Redesigning a minibinder against the toxin RelE

The target is the addiction module toxin RelE from Bacilli.

Target sequence: MHQIEWTEYSREDYDKLDGSQKVFVDKALNRIKLRGMGAGQPLHGALAQCNKLKNKKMGLRVIFREVKGKVEVIQVVVIGKRDNEAVYKIAENRIK

Starting binder: MTKEEAKEVLKAIILKAKEENGGSLDLSNLKEEISALAKDIAKLSMNTVFEVAKSLGTKQQAYQVVDQVEDIFEDNGVKPKQREDDQ

Predicted structure:
């Protein structure tokens, strides 16, 4: 079973969510714990090291990647809205 | 439809979005056009869709185009392929 690593930034992303958004994210995290990078869909380009899980109705994305040098540890990079490309831009900035 | 024809069709749809949306590649108003051609466009990998969109806009717009195409494929029961080594 994989372990979830939070950053200070992705923890803040989570803490800002409303209750229904947190329910989705908690379910997404459980899928990540079970399947690791087998969960969700891969990203491309500069984000090729990352996968995403998405809620189409909420427009919400959880972007995550493997932690270099740690076995079965998955880092949550960003939780955010797809609209206006925001979540992907934030993800790119955070993985620099 | 061949992969090359599917690529040109996708380009045309994205360019139509760009023209209609003042430079944005947002496909929200063109979902029906992609849906009608979903099986043909699905001959392209999502990496190819990303590269086509990036050639017509910014890389940030390309991430969003891929996200939207994946959603449209799901709505039409079409599974996206991620790599060109798939058929």
């Amino acid at each position: 079973m994989h372990q979830i690593e939070w950053t200070e930034y992705s923890r803040e992303d989570y803490d800002k969510l409303d209750g229904s958004q947190k329910v989705f994210v908690d379910k997404a995290l459980n899928r990540i714990k079970l399947r690791g990078m087998g969960a969700g869909q891969p990203l491309h380009g500069a984000l090729a090291q990352c996968n995403k899980l998405k809620n189409k109705k909420m427009g919400l994305r959880v972007i995550f990647r493997e932690v270099k040098g740690k076995v079965e540890v998955i880092q949550v990079v960003v939780i955010g809205k797809r609209d206006n490309e925001a979540v992907y831009k934030i993800a790119e900035n955070r993985i620099k | 439809m061949t992969k090359e024809e599917a690529k040109e069709v996708l380009k045309a749809i994205i360019l139509k979005a760009k023209e209609e949306n003042g430079g944005s590649l947002d496909l929200s108003n063109l979902k029906e056009e992609i849906s009608a051609l979903a099986k043909d466009i699905a001959k392209l990998s999502m990496n190819t869709v990303f590269e086509v969109a990036k050639s017509l806009g910014t890389k940030q717009q390309a991430y969003q185009v891929v996200d939207q195409v994946e959603d449209i494929f799901e709505d039409n029961g079409v599974k996206p392929k991620q790599r060109e080594d798939d058929q």

All structures and binding changes here come from a model's predictions, not from experiments.

1. Problem: The binder's Tyr63 hydrogen-bonds to RelE's Glu92 and the backbone of His44 and Ala46, and rests against Leu47 and Tyr88. Binder Glu70 forms salt bridges with target Lys52 and Lys54. What does p.Tyr63Ile + p.Glu70Gln do? Solution: Predicted affinity falls, so the starting design remains the reference, the best design so far. The model cannot place the variant reliably. Losing the ring, the charge or both could be responsible.

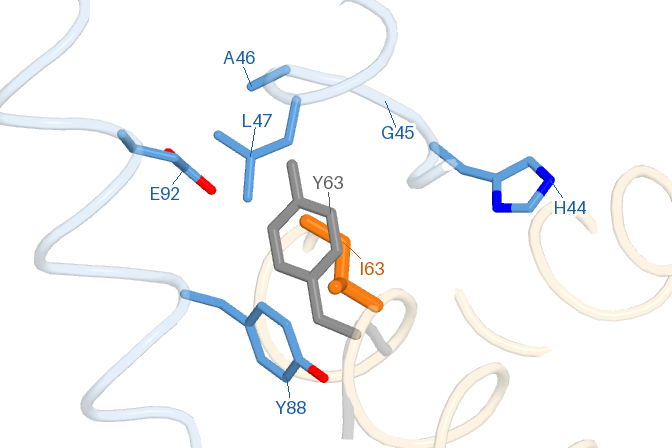
The p.Tyr63Ile substitution, with the old side chain gray, the new one orange, and target residues including His44, Leu47, Tyr88 and Glu92 blue. The close-ups each come from a single predicted structure, whose polar contacts are dashed; the text follows the consensus of the predictions, so the two can differ.

2. Problem: Binder Gln60 lies against target Glu85 and Lys89, hydrogen-bonding to Glu92 and the Lys89 backbone. How does p.Gln60Ile + p.Glu70Ala fare, which also replaces the partner of target Lys52 and Lys54? Solution: The pair is predicted to diminish binding, and no dependable complex emerges. Both rounds so far remove Glu70's charge, which makes it a suspect, though neither isolates it.

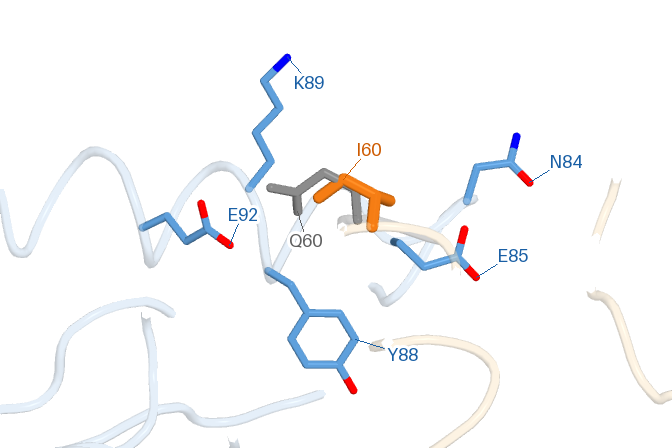
The p.Gln60Ile substitution beside target Glu85, Tyr88, Lys89 and Glu92.

3. Problem: Lys59, in the binder's fourth helix, makes a salt bridge with target Glu92. What happens when p.Lys59Glu reverses its charge? Solution: Predicted affinity rises, and this becomes the reference. Glu59 hydrogen-bonds to the backbone of target Ala46. That bond, or a better charge match to a largely basic site, may outweigh sitting near the negative Glu92.

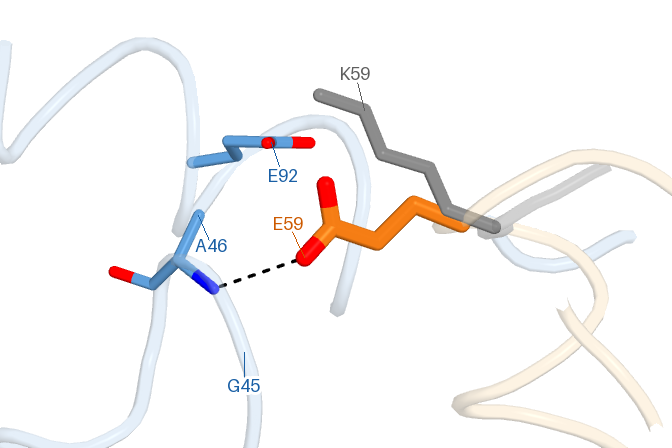
The p.Lys59Glu substitution with target Gly45, Ala46 and Glu92.

4. Problem: Binder Asp67 forms salt bridges with target Lys52, Lys54, Arg61 and Arg82 and hydrogen-bonds to Tyr88, while binder Glu74 only grazes target Lys56. What follows from p.Asp67Gly + p.Glu74Asn? Solution: The design is far less likely to bind, by the model, and its placement is uncertain. The likelier cause is Gly67, which leaves a cluster of positive charges without a central partner and may loosen the helix.

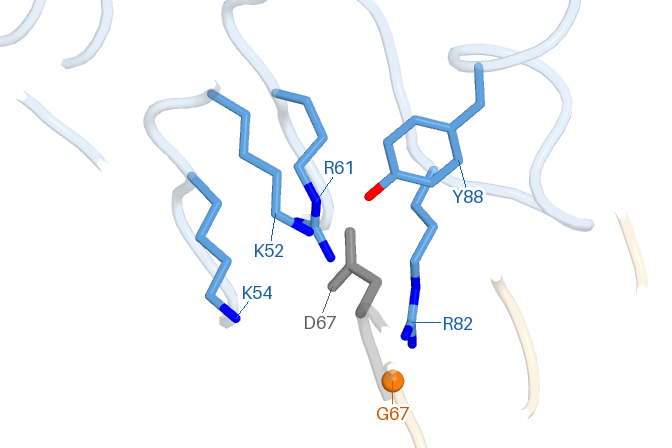
The p.Asp67Gly substitution among target Lys52, Lys54, Arg61, Arg82 and Tyr88.

5. Problem: In the reference, Gln60 touches target Lys89 and hydrogen-bonds to Glu92. Binder Asp71 pairs with target Lys54, Arg61 and Arg82 and leans on Lys56. What about p.Gln60Phe + p.Asp71Asn? Solution: Predicted affinity decreases. Phe60 spreads across target Glu85, Tyr88, Lys89 and Glu92, but Asn71 trades its salt bridges for a hydrogen bond to Lys54. Binder Gln64 also loses its bond to the target's Glu85 backbone, and Asp67 its bridge to target Arg82. The missing charge is a plausible cause, though the bulky ring may contribute.

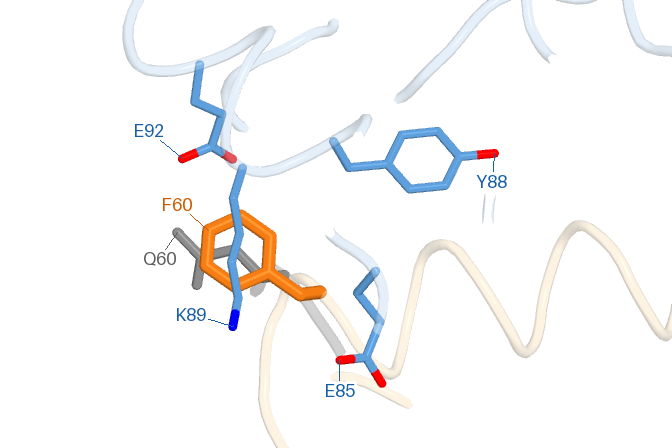
The p.Gln60Phe substitution with target Glu85, Tyr88, Lys89 and Glu92.

6. Problem: Gln82, in the binder's tail loop, sits against target Pro42. Does p.Gln82Leu change anything? Solution: Predicted affinity holds about level, and the reference stays. Leu82 touches the same proline, suggesting that either side chain can supply this contact.

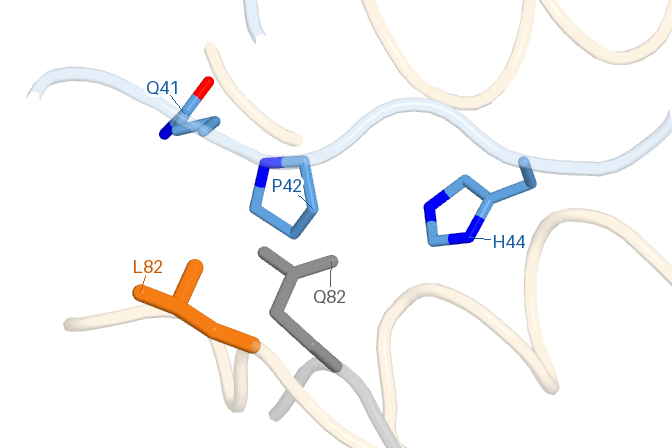
The p.Gln82Leu substitution near target Gln41, Pro42 and His44.

7. Problem: Binder Glu59 bonds to the target's Ala46 backbone, and Asp67 engages the target's lysine and arginine cluster. What does p.Glu59Gln + p.Asp67Pro bring? Solution: Predicted affinity falls steeply, leaving no trustworthy arrangement to inspect. Proline removes the charge and tends to break helices, so position 67 probably matters most, as in round 4. The effect of Gln59 cannot be separated out.

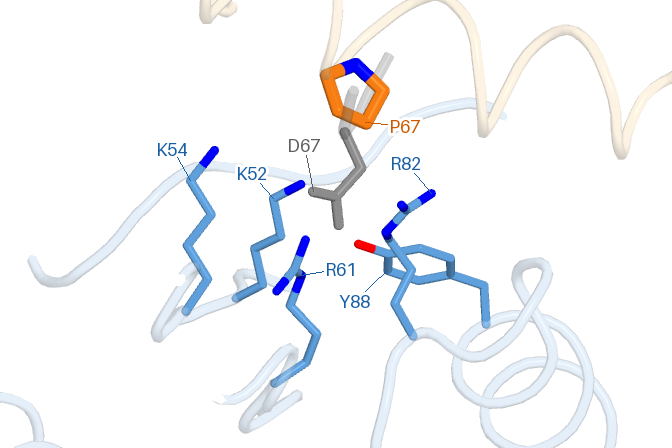
The p.Asp67Pro substitution among target Lys52, Lys54, Arg61, Arg82 and Tyr88.

8. Problem: Binder Tyr63 now hydrogen-bonds to the backbone of target His44, Ala46 and Leu47 and lies against Tyr88, while binder Glu74 skims target Lys56. How does p.Tyr63Arg + p.Glu74Ala compare? Solution: It is about as likely to bind, by the model, and is not kept. Arg63 retains the His44 backbone bond and contact with Leu47 and Tyr88, adding a salt bridge to target Glu92. Ala74 makes no lasting contact. Arginine's long chain and polar tip seem to cover much of tyrosine's job, with gains perhaps offset by losses such as the bridges from binder Asp67 and Asp71 to target Arg82 and Arg61, respectively.

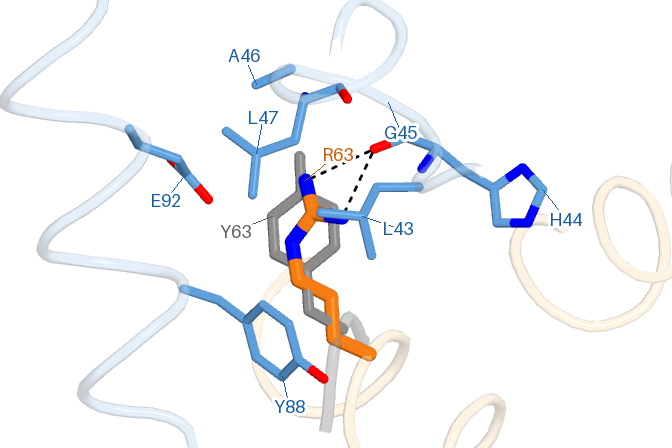
The p.Tyr63Arg substitution with target His44, Ala46, Leu47, Tyr88 and Glu92.

9. Problem: Binder Gln60 contacts target Lys89 and hydrogen-bonds to Glu92. What does p.Gln60Val do alone? Solution: It is predicted to boost binding and joins the reference. Val60 nestles against target Glu85 and Lys89, and binder Tyr63 gains contact with target Glu92. A compact nonpolar group probably suits the carbon stems of these charged residues. This also hints that round 2 suffered more from Ala70 than from the valine-like Ile60.

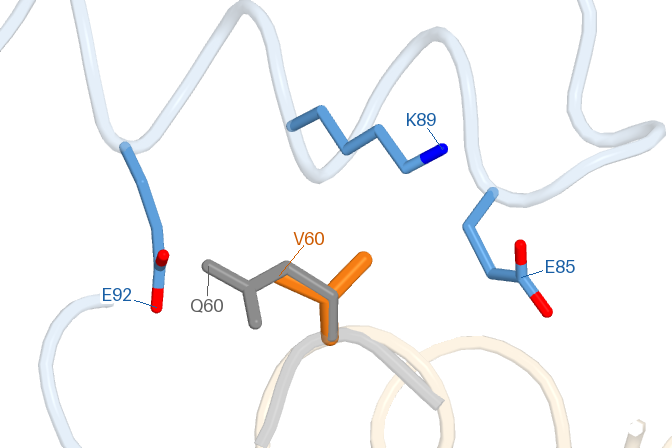
The p.Gln60Val substitution beside target Glu85, Lys89 and Glu92.

10. Problem: Asn47, in the binder's third helix, brushes target His44. Binder Gln64 rests on target Arg82 and Glu85, bonding to the latter's backbone. What comes of p.Asn47Glu + p.Gln64Arg? Solution: Predicted binding is essentially unchanged, and the reference stands. Glu47 stays peripheral. Arg64 gains a salt bridge to Glu85 but sits near the positive Arg82, so attraction and repulsion may cancel.

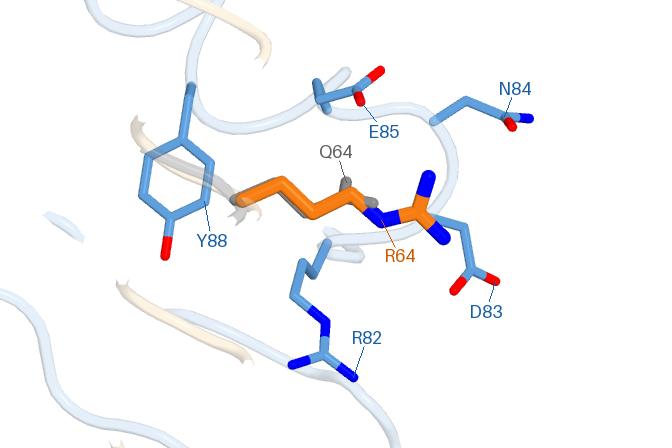
The p.Gln64Arg substitution with target Arg82, Glu85 and Tyr88.

11. Problem: Binder Asp71 forms salt bridges with target Lys54, Arg61 and Arg82. What is the effect of p.Asp71Gln? Solution: Predicted affinity decreases sharply. Gln71 keeps only the contact with target Lys56, while binder Gln64 and Asp67 lose hydrogen bonds to target Glu85 and Lys54, respectively. The acid appears to help seat this whole stretch of helix, consistent with round 5.

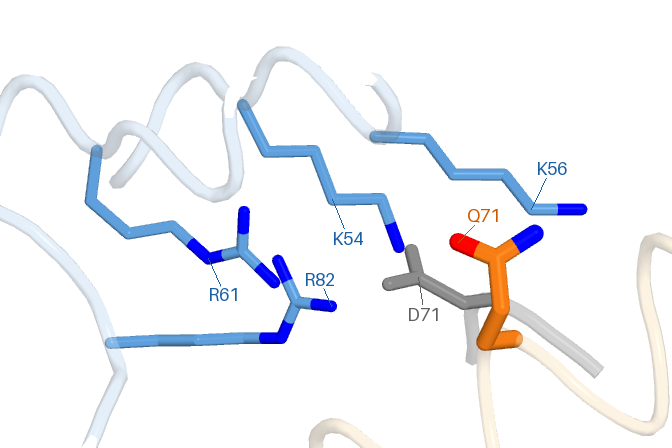
The p.Asp71Gln substitution among target Lys54, Lys56, Arg61 and Arg82.

12. Problem: Binder Asn47 makes only glancing contact with target His44. What if p.Asn47Tyr puts a ring there? Solution: Predicted affinity scarcely moves, so the substitution is dropped. Tyr47 hardly reaches His44 either, suggesting that extra bulk finds little to hold at this edge.

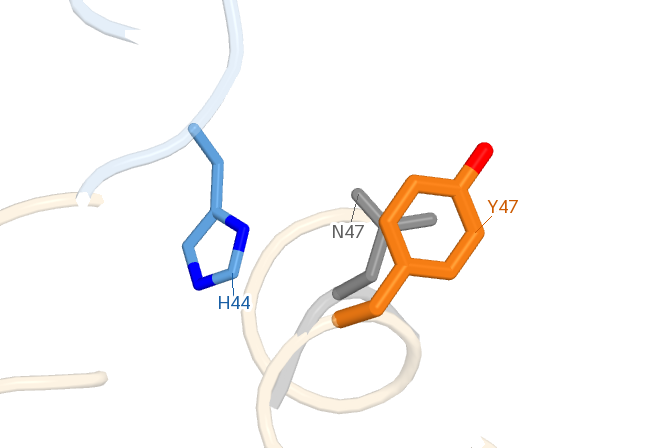
The p.Asn47Tyr substitution near target His44.

13. Problem: In the current reference, Gln82 touches target Pro42 and hydrogen-bonds to His44, while binder Arg83 has no stable partner. How does p.Gln82Tyr + p.Arg83Tyr fare? Solution: By the model, this design is more likely to bind, and both substitutions carry forward. Tyr82 lies against target Gln41 and Pro42, hydrogen-bonding to Gln41, and Tyr83 settles on His44. The rings plausibly cover more of this target loop, though neither can be credited alone.

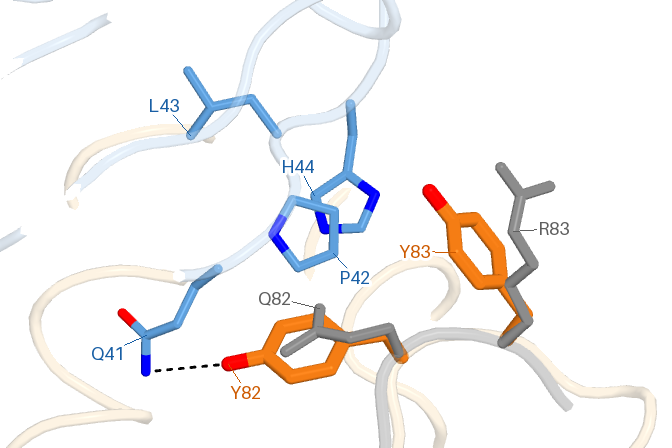
The p.Gln82Tyr + p.Arg83Tyr substitutions with target Gln41, Pro42, Leu43 and His44.

14. Problem: Binder Glu70 pairs with target Lys52 and Lys54. What does p.Glu70Trp do? Solution: It is predicted to diminish binding greatly, and the model finds no convincing fit. Tryptophan cannot make those salt bridges and may crowd the site. Together with rounds 1 and 2, this points to a need for negative charge here.

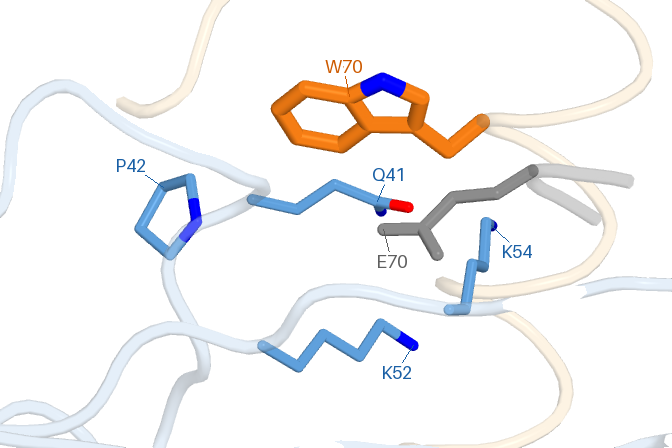
The p.Glu70Trp substitution with target Gln41, Pro42, Lys52 and Lys54.

15. Problem: Binder Gln61 only just reaches target Glu85. What changes with p.Gln61His? Solution: Predicted affinity stays much the same, and the reference is retained. His61 is similarly marginal, so this position probably contributes little.

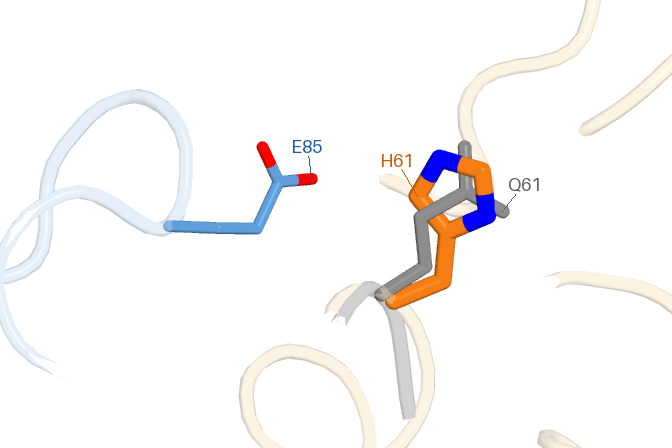
The p.Gln61His substitution near target Glu85.

16. Problem: Binder Asp71 currently bridges to target Lys54 and Arg61 and touches Lys56. What follows from p.Asp71Arg? Solution: The variant is much less likely to bind, by the model, which cannot settle on a complex. A positive side chain presumably repels this basic patch, adding to the evidence for an acid at position 71.

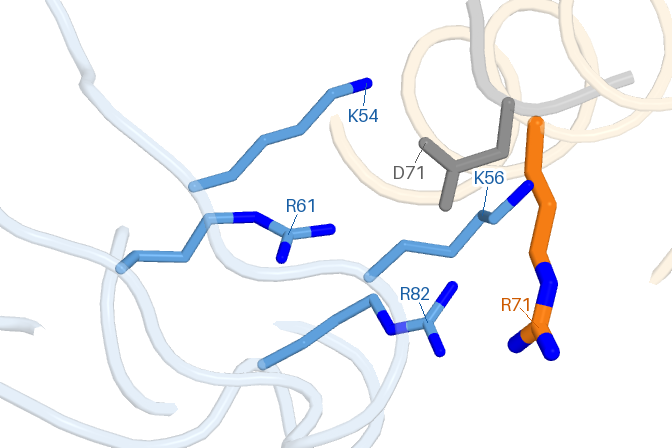
The p.Asp71Arg substitution among target Lys54, Lys56, Arg61 and Arg82.

17. Problem: Binder Asn47 now hydrogen-bonds to target His44, while Asp85 in the binder's tail has no persistent contact. What does p.Asn47Glu + p.Asp85Asn do? Solution: Predicted affinity increases, making this the reference. Glu47 merely brushes His44 and Asn85 finds no steady partner, so the contacts do not explain the gain. Glu47 also appears in the neutral round 10, but is never tested alone.

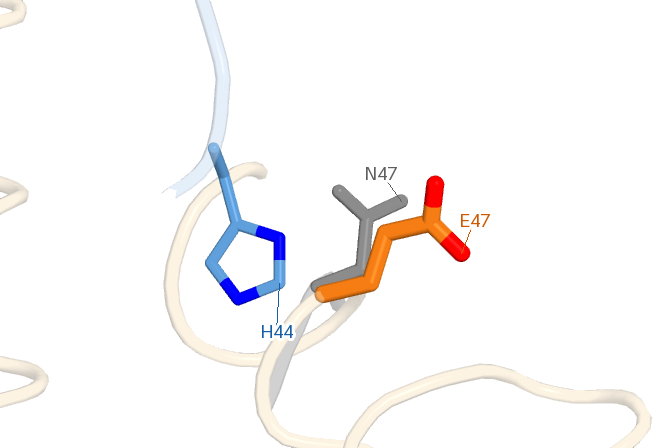
The p.Asn47Glu substitution near target His44.

The best design overall is that of round 17, carrying p.Asn47Glu + p.Lys59Glu + p.Gln60Val + p.Gln82Tyr + p.Arg83Tyr + p.Asp85Asn. Its predicted affinity is far above that of the starting binder, and the model is confident in its interface.

Final binder: MTKEEAKEVLKAIILKAKEENGGSLDLSNLKEEISALAKDIAKLSMETVFEVAKSLGTEVQAYQVVDQVEDIFEDNGVKPKYYENDQ

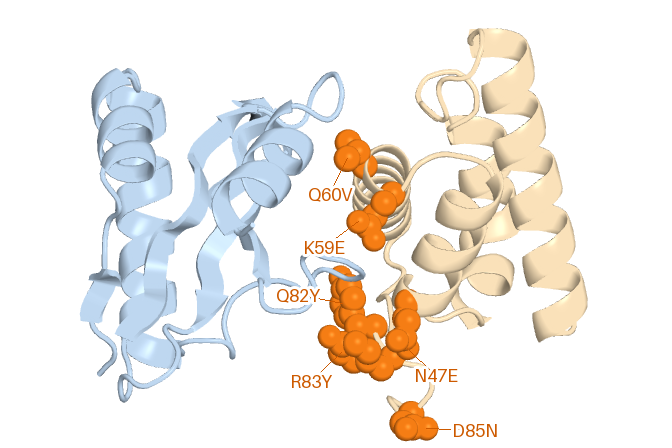
The final complex, with the target pale blue, the binder pale orange and side chains that differ from the start as orange spheres.

What the predictions favor above all is an acidic face on the binder's fourth helix. Asp67, Glu70 and Asp71 meet the target's cluster of Lys52, Lys54, Arg61 and Arg82, and every variant that replaces one of them loses predicted affinity. Binder Asp75 extends that face to target Lys56, and binder Phe50 rests on target His44 and Gly45, although neither is varied here.

Around this core, the model favors glutamate at binder position 59, reaching the target's Ala46 backbone, and a compact nonpolar valine at 60. Position 63 seems to need a large side chain that both packs and hydrogen-bonds, such as tyrosine or perhaps arginine. In the tail, tyrosines at 82 and 83 are favored as a pair against the target loop from Gln41 to His44. The predictions argue against neutralizing or reversing the central acids, and probably against glycine or proline in that helix, while rings at peripheral binder positions 47 and 61 offer little.